Designing an antibody against a Bdellovibrio acetyltransferase

A proline at the start of a helix, with a tyrosine beside it, marks the site studied here on a putative acetyltransferase from Bdellovibrio. The binder is an antibody Fv. Every structure and outcome below is computed, and none has been measured.

Target sequence: MKVENRLNDKFVLAIPGAGEGVLSYRRGRNNALDLYSTVVPEAARGQNLGDKLVRAALDFAKQEGVKVIPTCPYVAHWFSKHPEESGMLL

Starting design: VH: EVQLVQSGAEVKKPGESLKISCKGSGYIPLLDFIGWVRQMPGKGLEWMGMIIPLISYTRYSPSFQGQVTISADKSITTAYLQWSSLKASDTAMYYCARYSLTDEGGTVDPWGQGTLVTVSS VL: DIVMTQTPLSSPVTLGQPASISCRSSQSLLDEYDNDSLSWLQQRPGQPPRLLIYKASSRASGVPDRFSGSGAGTDFTLKISRVEAEDVGVYYCMQLAQIPMTFGGGTKVEIK

Predicted starting complex, target first:
């Protein structure tokens, strides 16, 4: 399963039989990715889908040479667990 | 059980600097956030901002961006709220609180006892 | 920023009667785990705020069962089934769905 980037809207991960994990974003200050909402279907929890969504967002930000804004508290919490990526925060 | 203990009340003059503290009396999980809240006399609660102490990452409410500095010490047991130049309008009660923003939903508990800051000529 | 609108501003209540406080958010407060990221706080006179309800309807430890939270999405209610003297104070809703966090304007509960 691969995370799809629907440009300037959301990162989506479809889970067979369980729906979609979604990380919604918009452009913020300095063209950063403002990651403002994370939704993971209950049936797909425990598969670390939030981590995959955040990592896909970070990969895209690195590709574009921009930072991210953790407006979603799940994303902010994710960075507290992965301090090695904190340089990506705006 | 974690408790948050704030520094004592302050009486200051306009233009003076001030740094107040919020210390965990037990282990504060490294992944949690500490937030600061202002309550002006007779008014409601205003969210000022927060810090993730482990990575020194801060976020501010737009109303407080550039007005105060939130920080934490290297041991990550104490968070600070700081003014470089106080104004009379900074007279208020200031609370810290721990935010647990995890996969079990968000909580805001515990709260510090408050630090009264009085700024007057 | 998510705007939190709280009504009423003041709720004078006869001792032993119910009280109901409404909170409305400008955006859905549903989090990534289908929890409504809405907390209710109590501030008794001269005291710091105290967590009463989290996730819209879950009572914090030590909170009496006369306090109940309900609602979802953008509309939330705190109810006190029978107001007691120690329930006097100001009640705030607070959203934890997006940074910056925001509060409602507060509701003063008092005995008439």
């Amino acid at each position: 399963m691969k995370v799809e980037n629907r440009l300037n809207d959301k990162f989506v991960l479809a889970i067979p039989g369980a729906g979609e994990g979604v990380l919604s974003y918009r452009r913020g200050r300095n063209n950063a990715l403002d990651l403002y909402s994370t939704v993971v279907p209950e049936a797909a929890r425990g598969q670390n889908l939030g981590d995959k969504l955040v990592r896909a967002a970070l990969d895209f930000a690195k590709q574009e040479g921009v930072k991210v804004i953790p407006t979603c508290p799940y994303v902010a919490h994710w960075f507290s667990k992965h301090p090695e990526e904190s340089g990506m925060l705006l | 059980e974690v408790q948050l203990v704030q520094s004592g009340a302050e009486v200051k003059k306009p233009g003076e600097s001030l740094k107040i503290s919020c210390k965990g009396s037990g282990y504060i999980p490294l992944l949690d956030f500490i937030g600061w809240v202002r309550q002006m006399p007779g008014k409601g609660l205003e969210w000022m901002g927060m810090i993730i102490p482990l990575i020194s990452y801060t976020r501010y409410s737009p109303s407080f961006q550039g007005q105060v500095t939130i920080s934490a010490d290297k041991s990550i047991t104490t968070a600070y709220l700081q003014w470089s130049s106080l104004k009379a309008s900074d007279t208020a009660m200031y609370y810290c609180a721990r935010y647990s923003l995890t996969d079990e939903g968000g909580t805001v508990d515990p709260w510090g006892q408050g630090t009264l800051v009085t700024v007057s000529s | 920023d998510i705007v939190m609108t709280q009504t009423p501003l003041s709720s004078p209540v006869t001792l032993g009667q119910p009280a109901s406080i409404s909170c409305r958010s400008s955006q859905s407060l549903l989090d990534e785990y289908d929890n409504d990221s809405l907390s209710w706080l109590q501030q008794r006179p001269g005291q710091p705020p105290r967590l009463l309800i989290y996730k819209a309807s879950s009572r914090a430890s030590g909170v009496p069962d006369r306090f109940s939270g309900s609602g979802a999405g953008t509309d939330f209610t705190l109810k006190i089934s029978r107001v007691e003297a120690e329930d006097v104070g100001v009640y705030y809703c607070m959203q934890l769905a997006q940074i910056p966090m925001t509060f409602g304007g507060g509701t003063k509960v008092e005995i008439k």

Numbering is sequential along each chain. H: and L: mark the binder's heavy and light chains, and target residues have no prefix. Each step mutates the template, meaning the best design so far.

Q: H:L31, in CDR-H1, has no stable contact with the target. What does H:L31D do?

A: Predicted affinity rises sharply, and the mutation enters the template. The aspartate only grazes H77, S80 and K81, while H:Y99 settles on P73 and H:L101 moves from P73 to Y74. A negative charge probably suits the neighborhood of K81 better than a hydrophobic group.

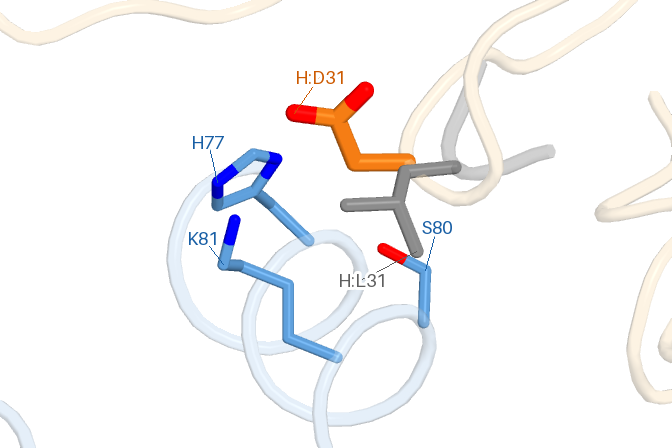
H:L31D near H77, S80 and K81, with the old side chain gray, the new one orange and target residues blue. These views use one predicted model apiece and draw its polar contacts as dashes; the text follows the consensus of the predictions, so the two can differ.

Q: H:D31 lightly touches that helix, and H:Y99 in CDR-H3 rests on P73. How does H:D31N/H:Y99R fare?

A: The calculation disfavors it. Arginine still meets P73, but asparagine makes no lasting contact, and packing on Y74, H77 and S80 is lost elsewhere. Removing the negative charge or adding the positive one could be responsible.

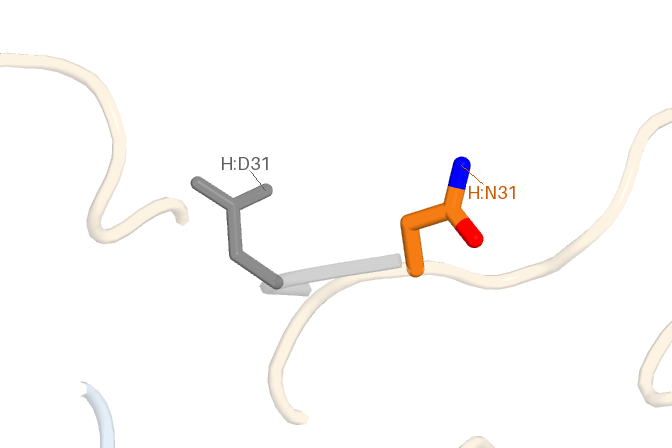
H:D31N with the old binder laid onto the new pose, and no target residue close enough to draw.

Q: L:Y33 in CDR-L1 lies against R45 and Y74, and its backbone hydrogen-bonds to R45. What if it changes along with the tyrosine on P73, in H:Y99R/L:Y33N?

A: The pair is predicted to be harmful. Arginine keeps the P73 contact, but the smaller asparagine only brushes R45. Both variants containing H:Y99R lose ground, though neither isolates it.

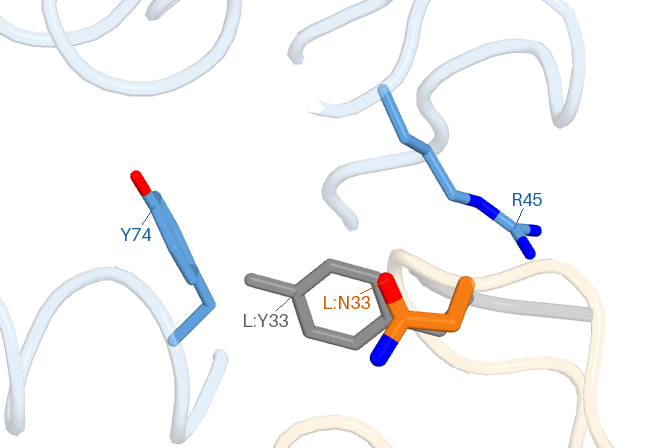
L:Y33N beside R45 and Y74.

Q: L:M101 in CDR-L3 just reaches P73. What comes of L:M101F?

A: Predicted affinity hardly moves, so the template keeps methionine. The phenylalanine sits against P73, a common pairing of aromatic ring and proline that brings no clear gain here.

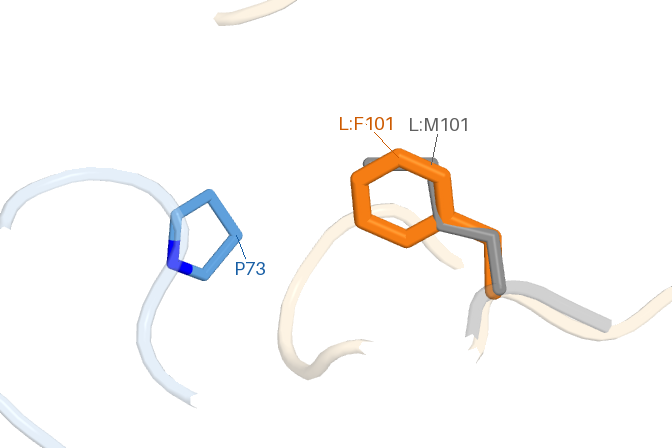
L:M101F beside P73.

Q: L:D34 in CDR-L1 has no steady partner, and L:Q98 in CDR-L3 leans on T71. What about L:D34E/L:Q98G?

A: This is computed to be unfavorable. Glutamate scarcely reaches R45, and glycine only skims T71 and P73. Lost glutamine packing or a looser loop may be the cost, but the mutations cannot be separated.

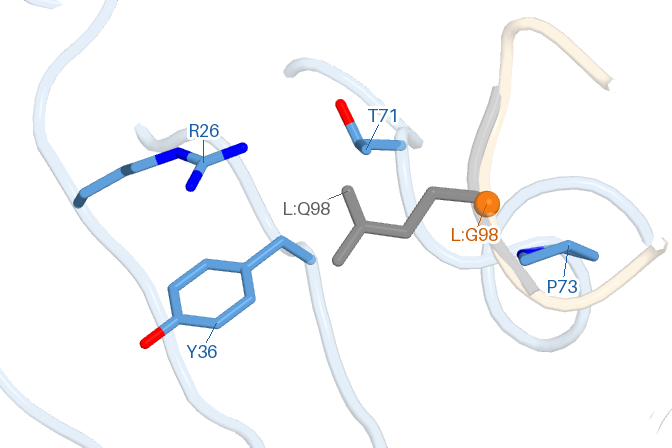
L:Q98G with R26, Y36, T71 and P73.

Q: H:I52 in CDR-H2 fits against A76 and S80. What happens with H:I52F?

A: Predicted affinity falls steeply, and the antibody cannot be placed reliably on the target. These small target residues let the helix come close, which may leave too little room for a ring.

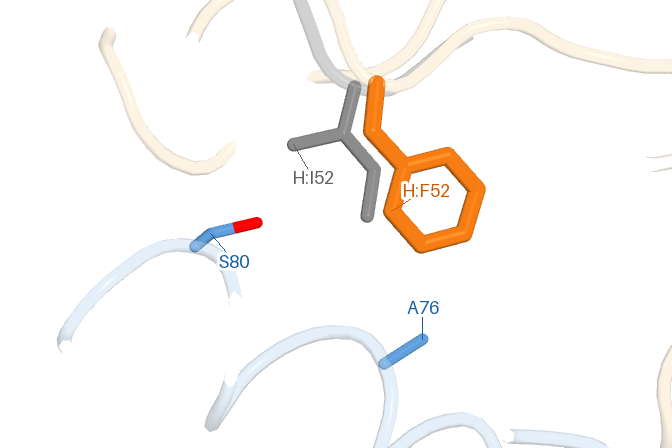
H:I52F beside A76 and S80.

Q: In the same loop, H:L54 grazes S80 and P83. How does H:L54V compare?

A: It is expected to enhance affinity and joins the template. Valine nestles against S80, H:D31 gains packing and a salt bridge with K81, and H:L101 replaces H:Y99 on P73. The shorter side chain may let the heavy-chain loops seat more closely.

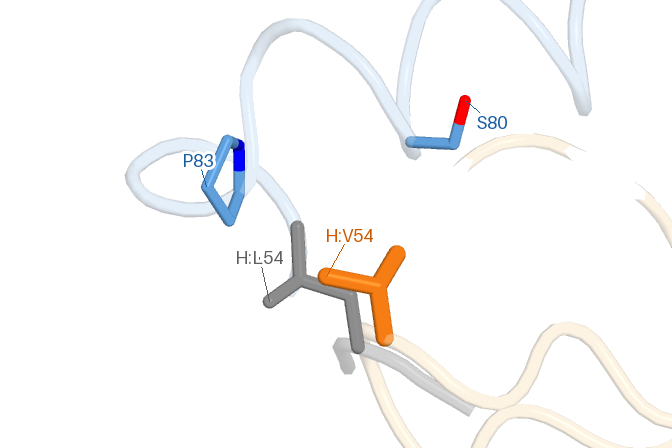
H:L54V beside S80 and P83.

Q: H:Y57 in CDR-H2 contacts P70 and L89 and hydrogen-bonds to the L90 backbone, while L:A97 in CDR-L3 skims Y36, T71, C72 and P73. What does H:Y57F/L:A97K do?

A: It is strongly disfavored by the calculation. Phenylalanine keeps the packing but has no hydroxyl for L90. Lysine bonds to S37, yet the hydrogen bonds from H:R59 to P70 and from H:T102 and L:D31 to Y74 disappear. The missing hydroxyl and crowding by lysine are both plausible causes.

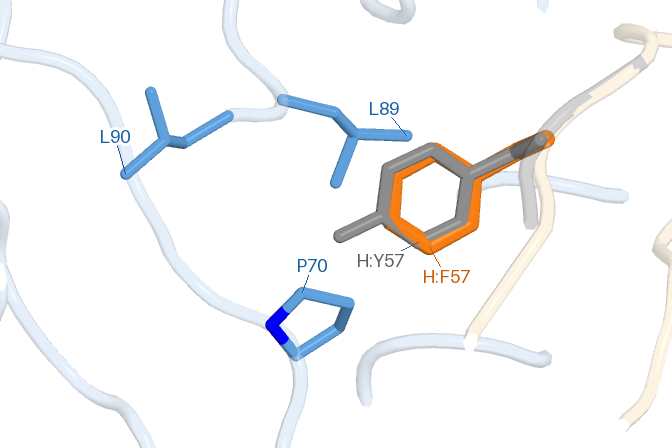
H:Y57F with P70, L89 and L90.

Q: H:D31 now lies against H77 and K81, with a hydrogen bond to the first and a salt bridge to the second. What follows from H:D31F?

A: It is expected to reduce affinity. The ring rests on S80 and K81, and light-chain packing on V40, R45 and Y74 is lost. Hydrophobic bulk apparently cannot replace the charge pairing.

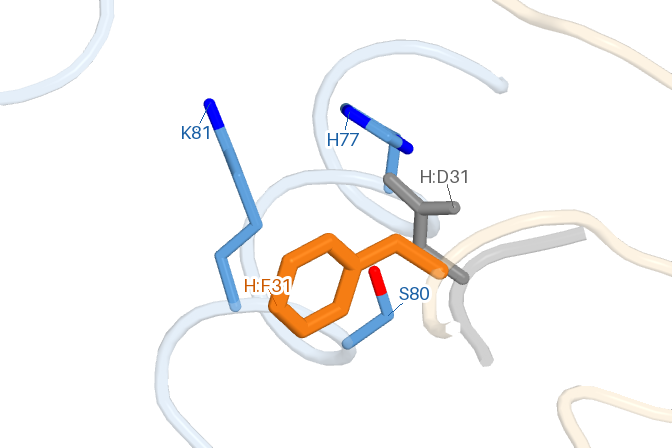
H:D31F with H77, S80 and K81.

Q: H:I55 in CDR-H2 sits among F79, P83 and S86. What is the effect of H:I55D?

A: The mutation is computed to be very unfavorable, and no dependable pose emerges. It probably forces a charge into a largely nonpolar spot.

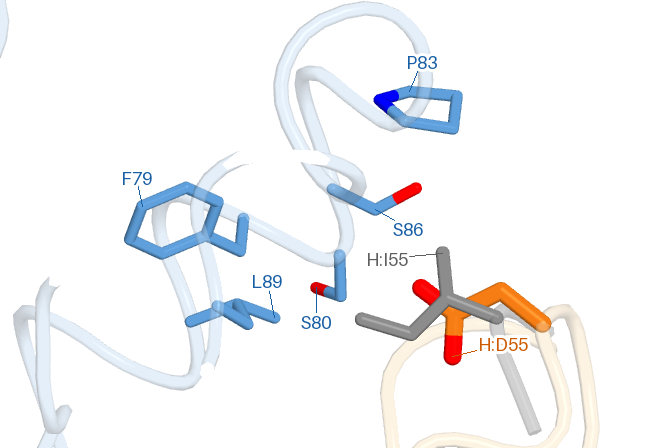
H:I55D laid onto the earlier design's pose, with F79, S80, P83, S86 and L89.

Q: Y74 forms hydrogen bonds with the backbone of H:T102 in CDR-H3 and with L:D31 in CDR-L1, which also presses against it. How does H:T102S/L:D31N fare?

A: It is predicted to be harmless but no better, so the template stands. Serine brushes H77 and asparagine brushes T38. Both bonds are gone, along with some light-chain packing on V40 and Y74, which suggests that these contacts add little.

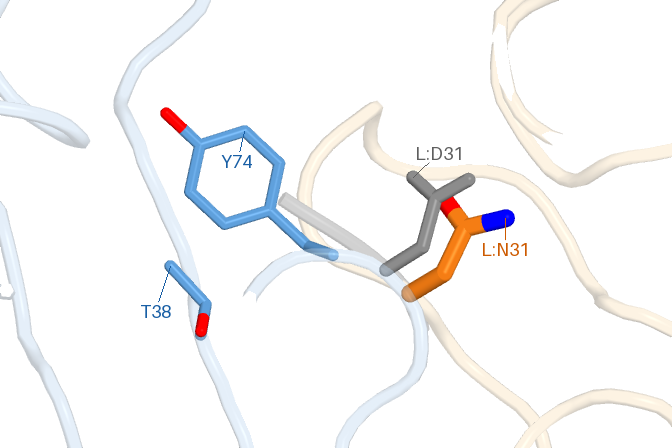
L:D31N with T38 and Y74.

Q: H:G106 in CDR-H3 makes glancing contact with Y74. What about H:G106P?

A: Predicted affinity stays level, and glycine is retained. Proline finds no steady partner, H:Y99 replaces H:L101 on P73, and the same bonds to Y74 vanish, again without evident cost.

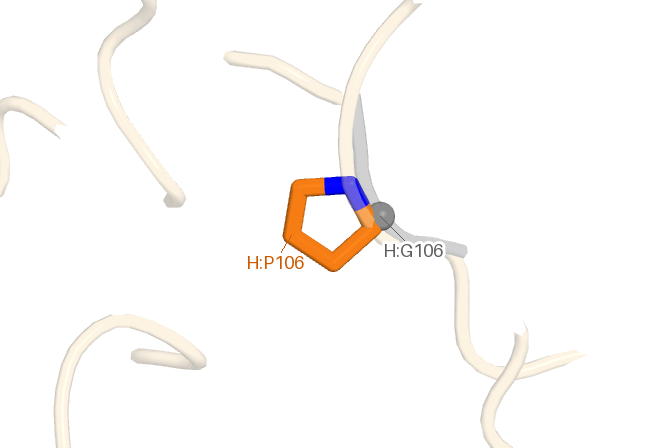
H:G106P, with no target residue near enough to draw.

Q: H:L30 in CDR-H1 has no stable contact, and H:G106 still grazes Y74. What does H:L30T/H:G106L do?

A: The calculation favors the pair, and both enter the template. Leucine takes over P73 from H:L101, the bonds from H:T102 and L:D31 to Y74 are lost, and threonine finds no partner. Nonpolar cover for P73 is the likelier explanation, although an indirect effect of H:L30T remains possible.

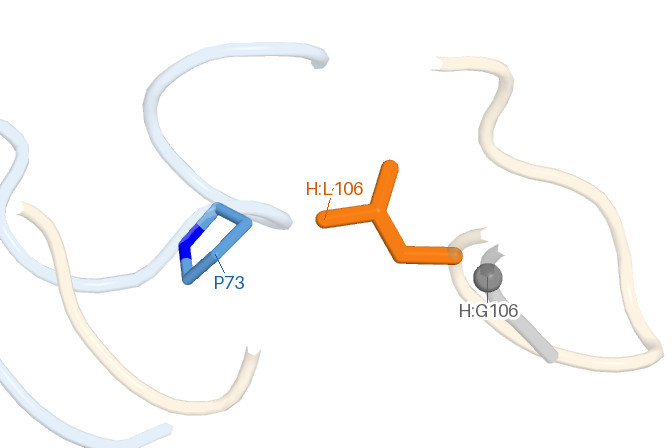
H:G106L beside P73.

Q: H:I55 still contacts F79, P83 and S86. What if it becomes aromatic, in H:I55F?

A: Predicted affinity drops a long way. The ring touches F79, S80, S86 and L89 but leaves P83, and L:I99 comes off P73. The contacts alone do not explain so large a loss, though the site may need isoleucine's compact, branched shape.

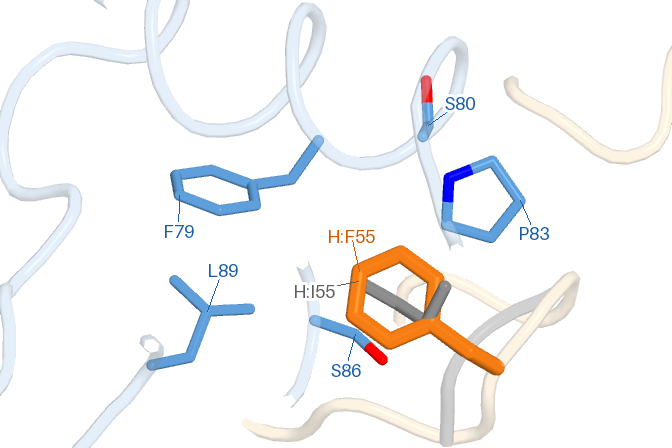
H:I55F with F79, S80, S86 and L89.

Q: L:L96 in CDR-L3 lightly touches P73. What happens when it changes together with that same isoleucine, in H:I55R/L:L96M?

A: This is predicted to be very harmful, and the complex has no trustworthy pose. Given the other replacements of H:I55, the long, charged arginine is the main suspect, but L:L96M is not tested alone.

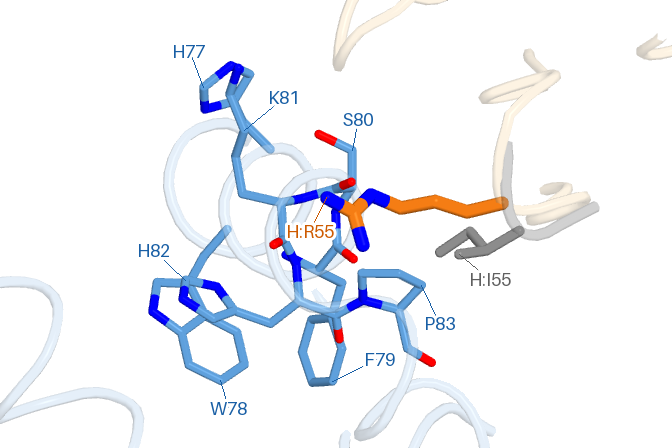
H:I55R laid onto the earlier design's pose, with target residues H77 through P83.

Q: H:I52 rests on A76 and S80, and H:R59, also in CDR-H2, hydrogen-bonds to the P70 backbone. How does H:I52N/H:R59K compare?

A: It is expected to reduce affinity greatly, and the binding pose is uncertain. Asparagine puts a polar group at a nonpolar contact, and lysine may not reproduce arginine's bonding geometry. Either could account for the loss.

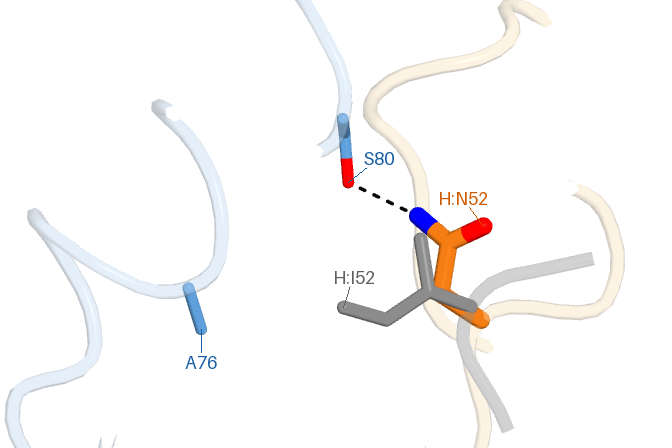
H:I52N beside A76 and S80.

Q: L:D34 now brushes R45, and L:M101 just reaches P73. What comes of L:D34G/L:M101F?

A: The pair is predicted to be helpful, and both mutations are kept. Phenylalanine lies against P73 as L:I99 leaves it, and glycine skims V39. Since L:M101F alone is neutral on an earlier template, the gain may come from glycine's flexibility, from the combination, or from the changed surroundings of P73.

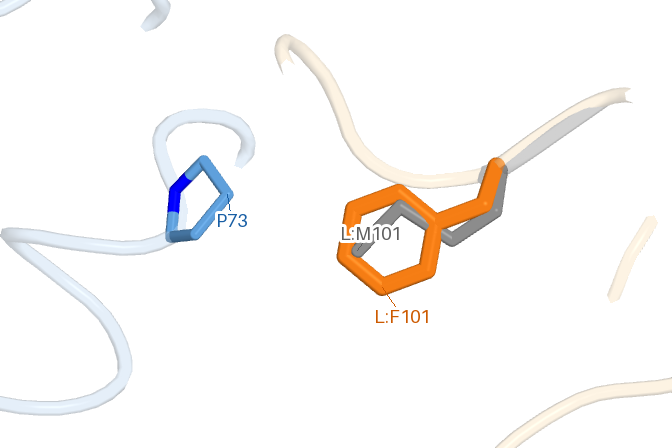
L:M101F next to P73.

That step gives the best design of the series, with predicted affinity far above that of the start. It carries H:L30T/H:L31D/H:L54V/H:G106L/L:D34G/L:M101F, and its interface is modelled with confidence.

Final design: VH: EVQLVQSGAEVKKPGESLKISCKGSGYIPTDDFIGWVRQMPGKGLEWMGMIIPVISYTRYSPSFQGQVTISADKSITTAYLQWSSLKASDTAMYYCARYSLTDEGLTVDPWGQGTLVTVSS VL: DIVMTQTPLSSPVTLGQPASISCRSSQSLLDEYGNDSLSWLQQRPGQPPRLLIYKASSRASGVPDRFSGSGAGTDFTLKISRVEAEDVGVYYCMQLAQIPFTFGGGTKVEIK

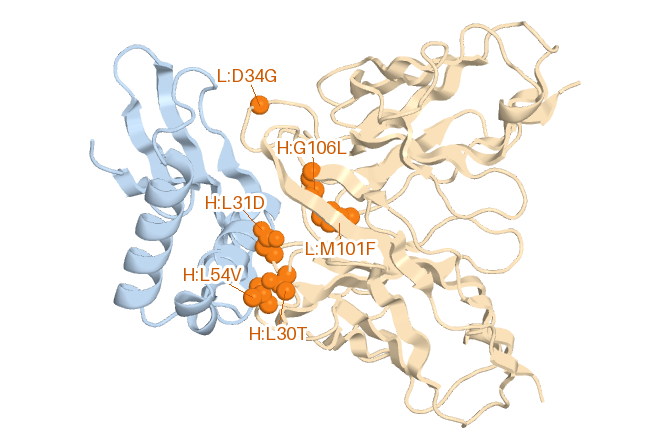
The whole final complex, with the target pale blue, the binder pale orange and side chains that differ from the start as orange spheres.

What, then, does this target want? Along the stretch from A76 to S86, the predictions favor compact, branched hydrophobic residues: H:I52 on A76 and S80, H:V54 on S80, and H:I55 against F79, P83 and S86. Beside them, H:F33 covers A76 and H77, and the acidic H:D31 pairs with K81.

Around P73, the favored design offers nonpolar cover from H:L106 and L:F101, though each is adopted alongside another mutation. It also holds the target's backbone through hydrogen bonds from H:Y57 to L90, H:R59 to P70, L:I99 to T71, and L:E32 to T38 and V40. Hydrogen bonds to Y74 appear dispensable.

The predictions argue most clearly against an aromatic ring at H:I52, a ring or a charge at H:I55, and a hydrophobic residue in place of H:D31. With less certainty, because the evidence comes from paired mutations, they favor keeping the tyrosines H:Y57, H:Y99 and L:Y33, the side chains of H:R59 and L:Q98, and a small residue at L:A97.